Designing a minibinder against a DUF6314 protein

The binder covers an exposed strand and the neighboring loops of a DUF6314 domain-containing protein from Rhodobacterales, a surface that mixes hydrophobic and charged side chains. All structures and binding effects here are computed predictions; none comes from an experiment.

Target sequence: MPELQDFEGAWRLTRRIDDRLTGQVLRLTGRAVFAPDGSAPAAGLVYDETGQLEIPGRPPAVATRRYLWRARQRGGAEEIEVLFEDGRFFHALGPGARPGARHDCAPDLYRVRYDFSAWPCWSSRWDVRGPRKNYAMESSYRPES

Starting binder, 63 residues: MKEEILYTFRVRKPDGYYLVVVYRDEKGERKAKIYWYDKDSGELYLEWRFLNVDIETIETLIR

Predicted structure:
């Protein structure tokens, strides 16, 4: 796993959302930026993404999203906490090249896996299952140069 | 300038509801936020934020 500060900067973002309830595939192409969080006393980053969402049969829409990323120490190793933009805990990335996490929101189950094995290119994959939601979301990041 | 809510509506599901907020930002641009309210946890989650989106597209995403 990279250190938190290794994420700082701008990334080209592509995303595929495979909605298994509707059979639709949504795609997003855009940009993600990790910038210093001036309100955090420790080195924290604000994650901001903007992308064009392509929805079959609809005009394209521009979507945005914000998370807060913070370093924490756990068991003598650095982990990364990911928080919603309002500061509530979302999930954490443990050490290793392919960390995973869960976010339980019963009856739905959210699982994420990260892949840093091809750094500085990296990806995330969310699998969400439940009575109302059934989708996979894969996001790929590469440095802007 | 402050943001101005233009309208809101809810789409009810057995385990919660979507709350759709259509608003005008401080620059006068129309935007939308789509929240999920989870009845079991009592928590509200922001699932989508759009800078420009029509209602039919929103309905496709929250079906």
């Amino acid at each position: 796993m990279p250190e938190l500060q290794d994420f700082e900067g701008a990334w080209r973002l592509t995303r595929r959302i495979d909605d298994r309830l509707t059979g639709q595939v949504l795609r997003l192409t855009g940009r993600a930026v990790f910038a210093p969080d001036g309100s955090a006393p420790a080195a924290g980053l604000v994650y901001d993404e903007t992308g064009q969402l392509e929805i079959p049969g609809r005009p394209p829409a521009v979507a945005t999203r914000r998370y807060l990323w913070r370093a924490r120490q756990r068991g003598g190793a650095e982990e990364i906490e990911v928080l919603f933009e309002d500061g509530r805990f979302f999930h954490a990335l443990g050490p290793g090249a392919r960390p995973g996490a869960r976010h339980d929101c019963a009856p739905d189950l959210y699982r994420v896996r990260y892949d840093f094995s091809a750094w500085p290119c990296w990806s995330s994959r969310w699998d969400v299952r439940g009575p109302r939601k059934n989708y996979a979301m894969e996001s790929s990041y590469r440095p802007e140069s | 300038m402050k943001e101005e809510i233009l309208y809101t509506f809810r789409v009810r599901k057995p385990d919660g509801y979507y709350l759709v907020v259509v608003y005008r930002d401080e620059k006068g641009e129309r935007k939308a936020k789509i929240y999920w309210y989870d009845k079991d946890s009592g928590e509200l989650y922001l699932e989508w934020r759009f800078l420009n989106v029509d209602i039919e597209t929103i309905e496709t995403l929250i079906r």

The binder's fourth strand pairs with the target's backbone at Val62 and Thr64, while its helix lies against the target's Ile55 and Arg58. Every substitution is in the binder. Each variant is built on and compared with the template, the best design so far.

1. Does E43Q make the binder hold more tightly or more loosely? Neither; predicted binding is about the same. On the fourth strand, Glu43's salt bridge with the target's Arg88 becomes a hydrogen bond from glutamine, suggesting that the charge is dispensable.

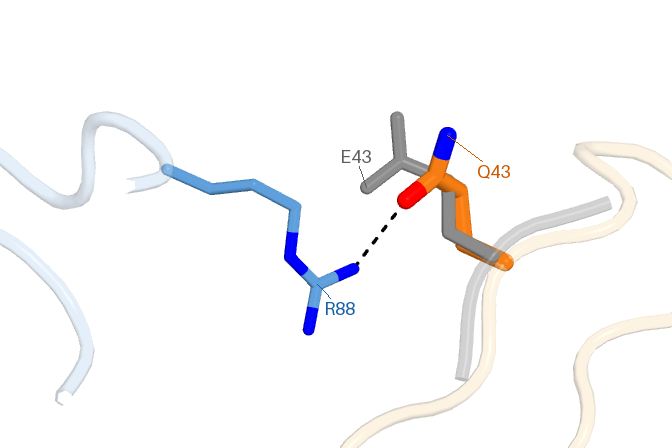
E43Q beside the target's Arg88, with the old side chain gray, the new one orange and target residues blue. These views use one predicted model apiece and draw its polar contacts as dashes; the description keeps to bonds found in a majority of the models.

2. How does the variant with Y18H, E47Q and T57Q stack up? Far behind in predicted binding, with no reliable placement on the target. In the template, second-strand Tyr18 has no lasting contact, fourth-strand Glu47 pairs with the target's Lys133, and helical Thr57 hydrogen-bonds to the target's Arg58. Disturbing those polar links may matter, but blame cannot be assigned.

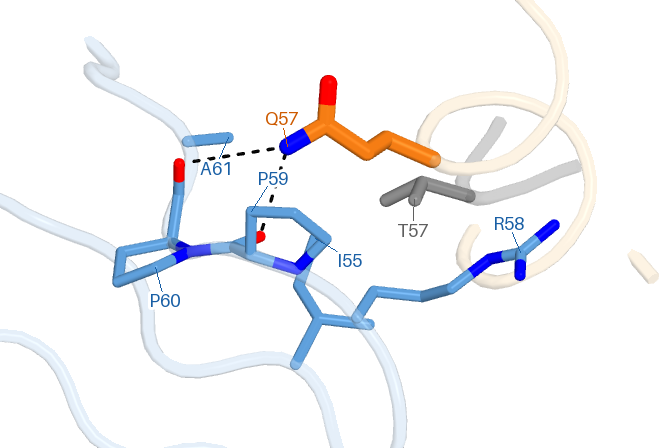
T57Q with the target's Ile55, Arg58, Pro59, Pro60 and Ala61.

3. Could L44S boost binding? No, it likely stays level. This fourth-strand residue hydrogen-bonds to the target's Arg88 through its backbone, which serine does just as leucine did.

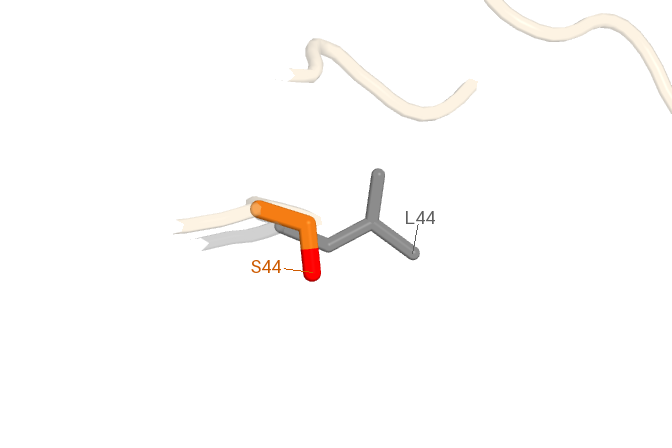
L44S, with no target residue near enough to be drawn.

4. Is binding preserved, improved or reduced following L51I? Improved, in the prediction, and this variant becomes the template. Both residues pair backbones with the target's Val62 and rest against its Val62 and Thr64, so these contacts do not explain the gain. Isoleucine, branched close to the backbone, favors strands and may steady the fourth strand.

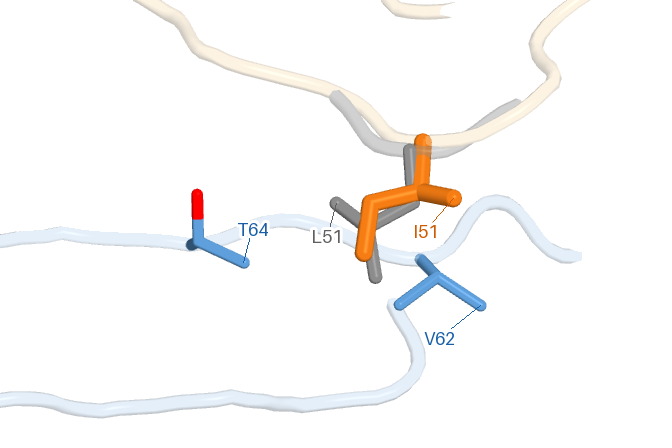
L51I with the target's Val62 and Thr64.

5. Does R49T damage binding? It doesn't; computed binding is stable. Fourth-strand Arg49 forms a salt bridge with the target's Glu85 but also sits near the target's positively charged Arg66. Threonine gives up both the attraction and the repulsion, which may cancel, and keeps the backbone pairing with the target's Thr64.

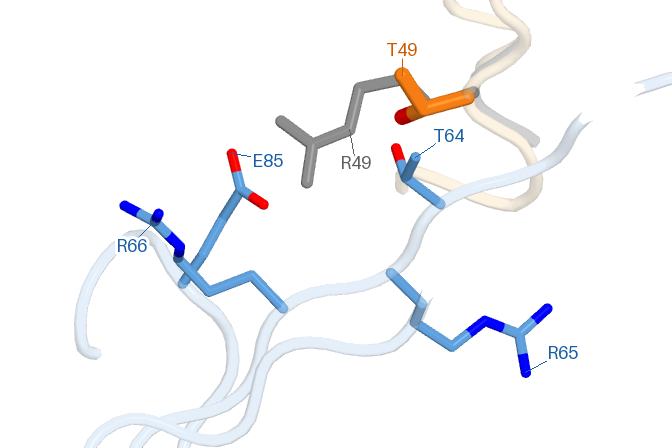
R49T with the target's Thr64, Arg65, Arg66 and Glu85.

6. Do F50W, I51L and E56K together tighten or loosen the hold? They are predicted to loosen it greatly, leaving no trustworthy bound arrangement. Phe50 normally rests on the target's Leu53, Ala61 and Ala63, where tryptophan may be too bulky. The variant also gives up Ile51 and puts a positive charge on the helix where Glu56 grazed the target's Arg58. Any of these could contribute.

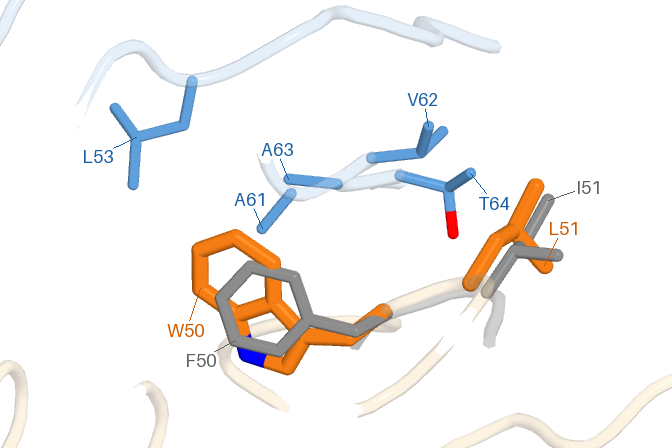
F50W and I51L with the target's Leu53, Ala61, Val62, Ala63 and Thr64.

7. How does K13Y compare with the template? Roughly level in modelled binding. First-strand Lys13 has no persistent contact, whereas tyrosine leans on the target's Arg132. Aromatic rings suit arginine, but the binder's Glu47 loses its salt bridge to that same residue, possibly offsetting the new contact.

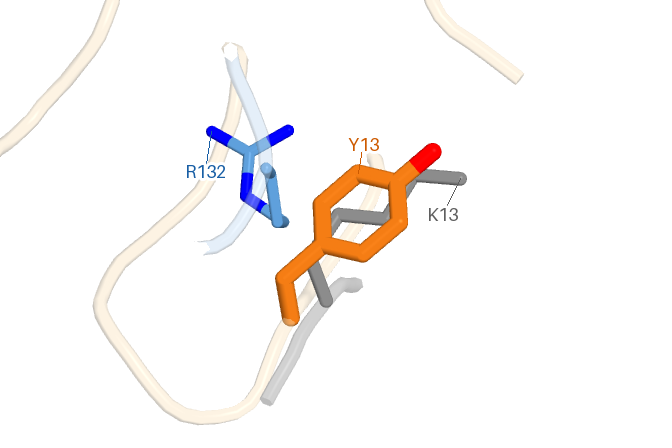
K13Y with the target's Arg132.

8. Could K13Y, D38Y and Y45E together boost binding? Yes, they likely do, and all pass into the new template. Tyr13 again meets the target's Arg132. On the third strand, where Asp38 had no stable contact, tyrosine lies across the target's Cys105, Pro107 and Asp108 and hydrogen-bonds to the last. On the fourth, Glu45 only brushes the target, and contacts from binder positions 43 to 45 with its Arg88 disappear. Tyr38 is a plausible source of the gain, though this variant does not isolate it.

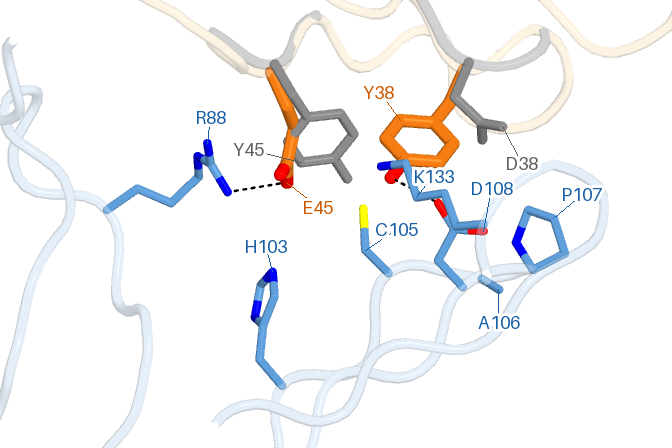
D38Y and Y45E with target residues including Arg88, His103, Cys105, Pro107 and Asp108.

9. Do E45W and R49S preserve, improve or reduce binding? They preserve it, by prediction. Tryptophan nestles among the target's Phe84, Phe90, His103 and Tyr110, far more contact than glutamate made. Serine keeps the hydrogen bonds to the target's Thr64, and the binder's Lys33 takes over the salt bridge with the target's Glu85. The added aromatic contact brings no evident net benefit.

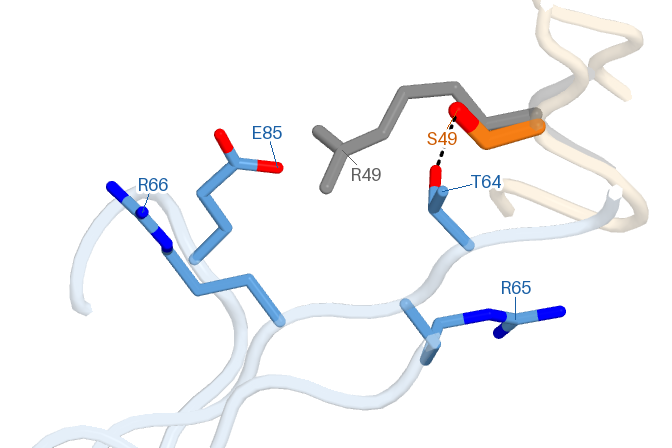
R49S with the target's Thr64, Arg65, Arg66 and Glu85.

10. Does E43N harm binding? It doesn't; predicted binding holds steady. Glu43 now only skims the target's Cys105, so little appears to be lost when the shorter asparagine makes no lasting contact.

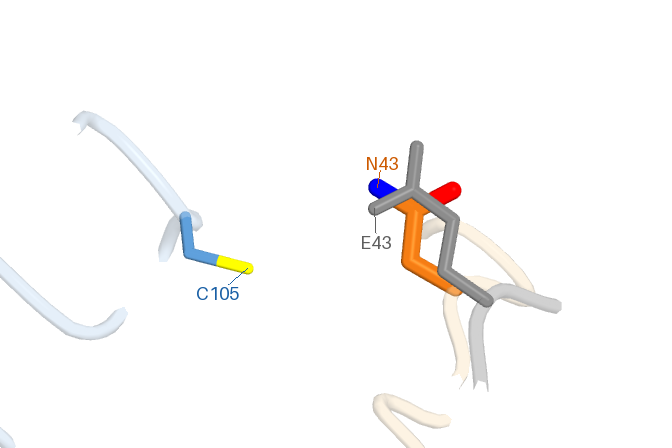
E43N with the target's Cys105.

11. With Y13K, K39Y and E43K, is binding tighter or looser? Neither; it is expected to be about the same. Lys13 lies against the target's Arg132 as tyrosine did, and loop position 39 stays clear of the target with either residue. Lys43 meets the target's Cys105. These positions seem tolerant, even of a charge reversal at 43.

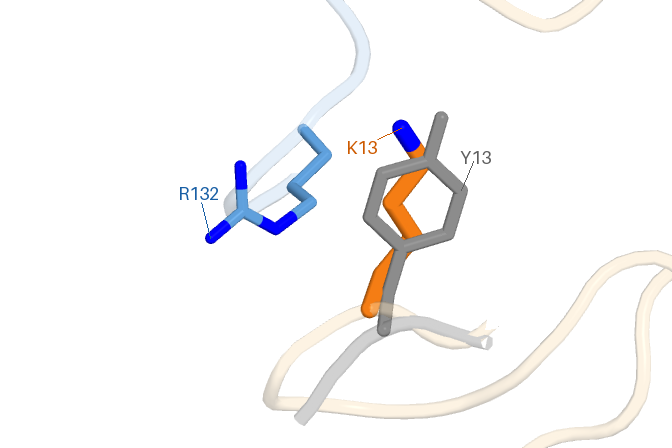
Y13K with the target's Arg132.

12. How does the variant with E47A and I51L stack up? Behind the template in predicted binding. Alanine cannot keep Glu47's salt bridge with the target's Lys133, although its backbone hydrogen-bonds to the target's Arg65. Leu51 stays paired with the target's Val62 but loses touch with Thr64. Leucine has already fared worse than isoleucine here, so the cost of E47A alone is uncertain.

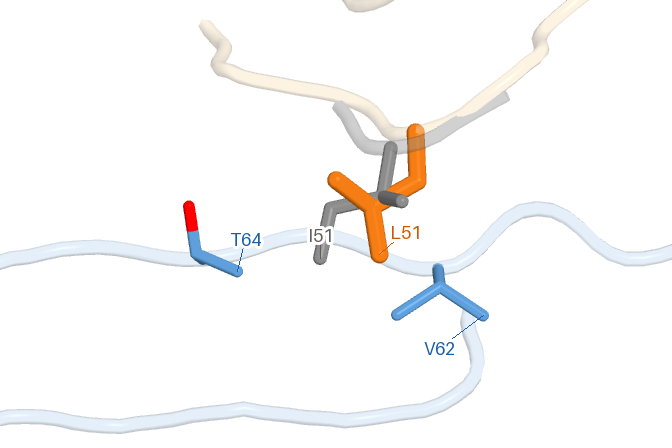
I51L with the target's Val62 and Thr64.

13. Could E43D, E45D and R49Q strengthen binding? No, it likely stays level. The aspartates graze the target much as the glutamates did. Gln49 retains the hydrogen bonds to the target's Thr64, while the binder's Lys33 again pairs with the target's Glu85. Position 49 appears to matter mostly for its backbone.

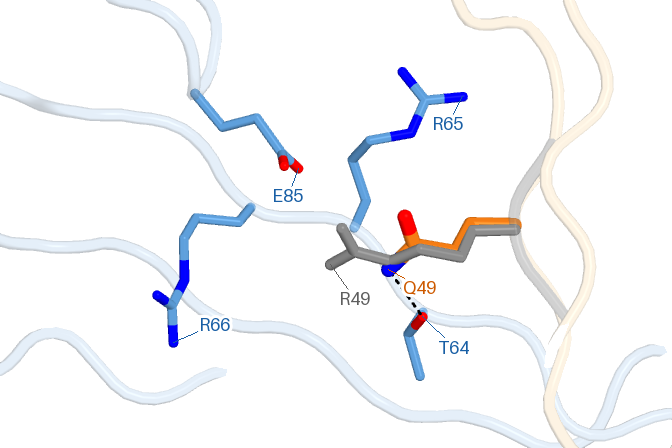
R49Q with the target's Thr64, Arg65, Arg66 and Glu85.

14. What becomes of binding after Y38Q, E47K and F50L? It is predicted to be reduced. Of tyrosine's partners on the target, Gln38 keeps only Pro107. Lys47 puts a like charge beside the target's Lys133 in place of a salt bridge. Leu50 reaches the target's Ala63 but no longer its Leu53 or Ala61. Each change looks unfavorable, and their shares cannot be separated.

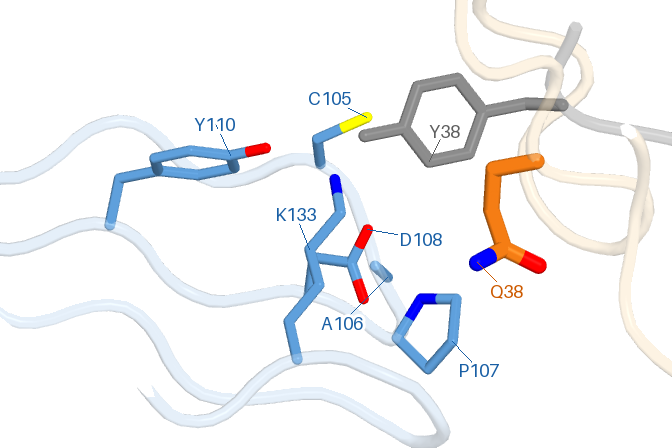
Y38Q with target residues including Cys105, Pro107, Asp108 and Lys133.

15. Do Y13D and L61I damage binding? They do; modelled binding suffers. Despite its opposite charge, the short Asp13 hardly reaches the target's Arg132, against which both tyrosine and lysine could lie. Ile61 still touches the target's Ile55, but isoleucine suits a helix less well than leucine. Either substitution could be responsible.

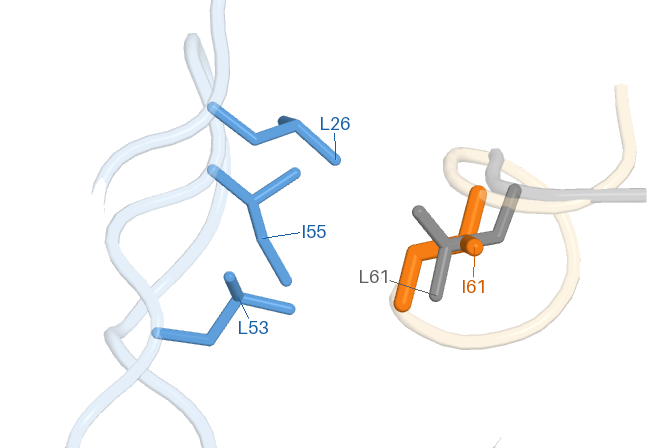
L61I with the target's Leu26, Leu53 and Ile55.

16. Does Y38D bind more tightly or more loosely? More loosely, the prediction says. Aspartate only brushes the target's Ala106 and Pro107, losing the ring's broad contact and its hydrogen bond to the target's Asp108. This lone substitution shows that Tyr38 contributes, probably by covering the loop and offering a hydroxyl to its acidic residue.

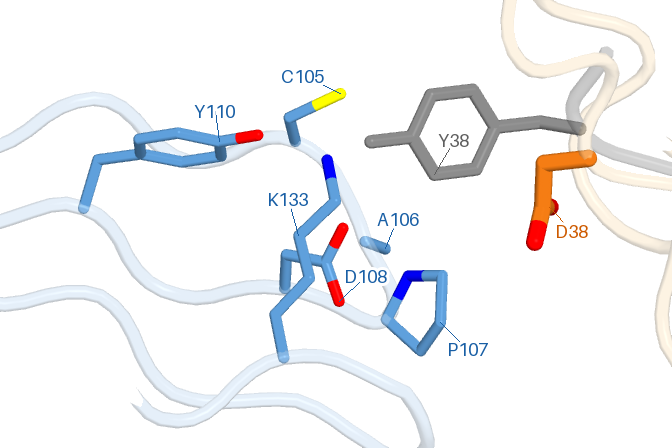
Y38D with target residues including Cys105, Ala106, Pro107 and Asp108.

17. How does the variant with D15E and R49T compare? Ahead in predicted binding, so it becomes the template. In a binder loop, Asp15 touches the target's Arg132, and the longer glutamate reaches its Pro131 too. The binder's Tyr13 gains a hydrogen bond to that arginine. Thr49 keeps its backbone pairing and removes the repulsion from the target's Arg66, while the binder's Lys33 pairs with the target's Glu85. R49T alone was neutral on an earlier template, which hints at D15E or the combination without settling it.

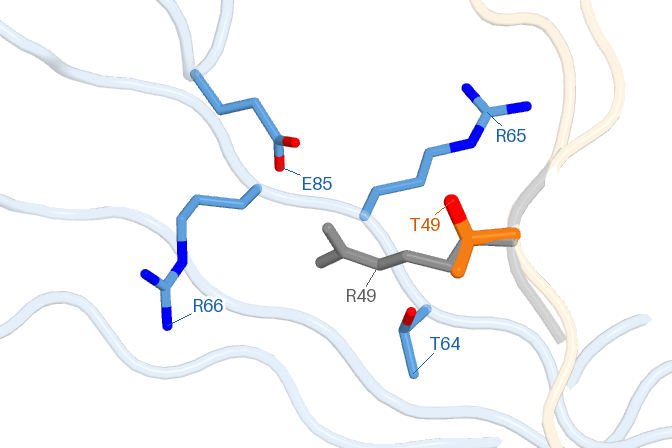
R49T with the target's Thr64, Arg65, Arg66 and Glu85.

This last variant is the best overall. It carries K13Y, D15E, D38Y, Y45E, R49T and L51I, has a confidently modelled interface, and is predicted to bind far better than the starting design.

Final binder: MKEEILYTFRVRYPEGYYLVVVYRDEKGERKAKIYWYYKDSGELELEWTFINVDIETIETLIR

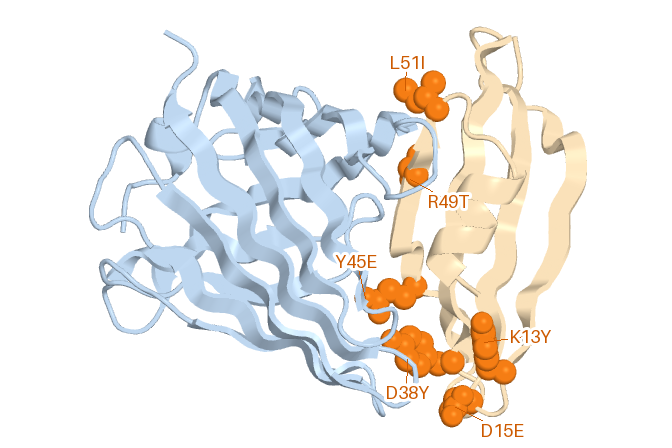
The final complex, with the target pale blue, the binder pale orange and side chains that differ from the start as orange spheres.

For this target, the predictions favor a binder strand paired with the target's Val62 and Thr64 through positions 51 and 49, with isoleucine at 51. They also favor tyrosine at binder position 38, covering the target from Cys105 to Asp108. These side-chain preferences are the best supported, since each was tested alone.

More tentatively, they favor Phe50 on the target's hydrophobic Leu53, Ala61 and Ala63, Glu47 opposite its Lys133, and long side chains at 13 and 15 around its Arg132. The helix is best left with Glu56 and Thr57 by the target's Arg58, and Leu61 by its Ile55. Binder positions 39, 43, 44, 45 and 49 tolerate varied side chains.

The clearest things to avoid are aspartate at 38 and leucine at 51. Removing the acid at 47, resizing Phe50, and introducing Gln38, Asp13 or Lys56 are also suspect, though each was tried only alongside other substitutions.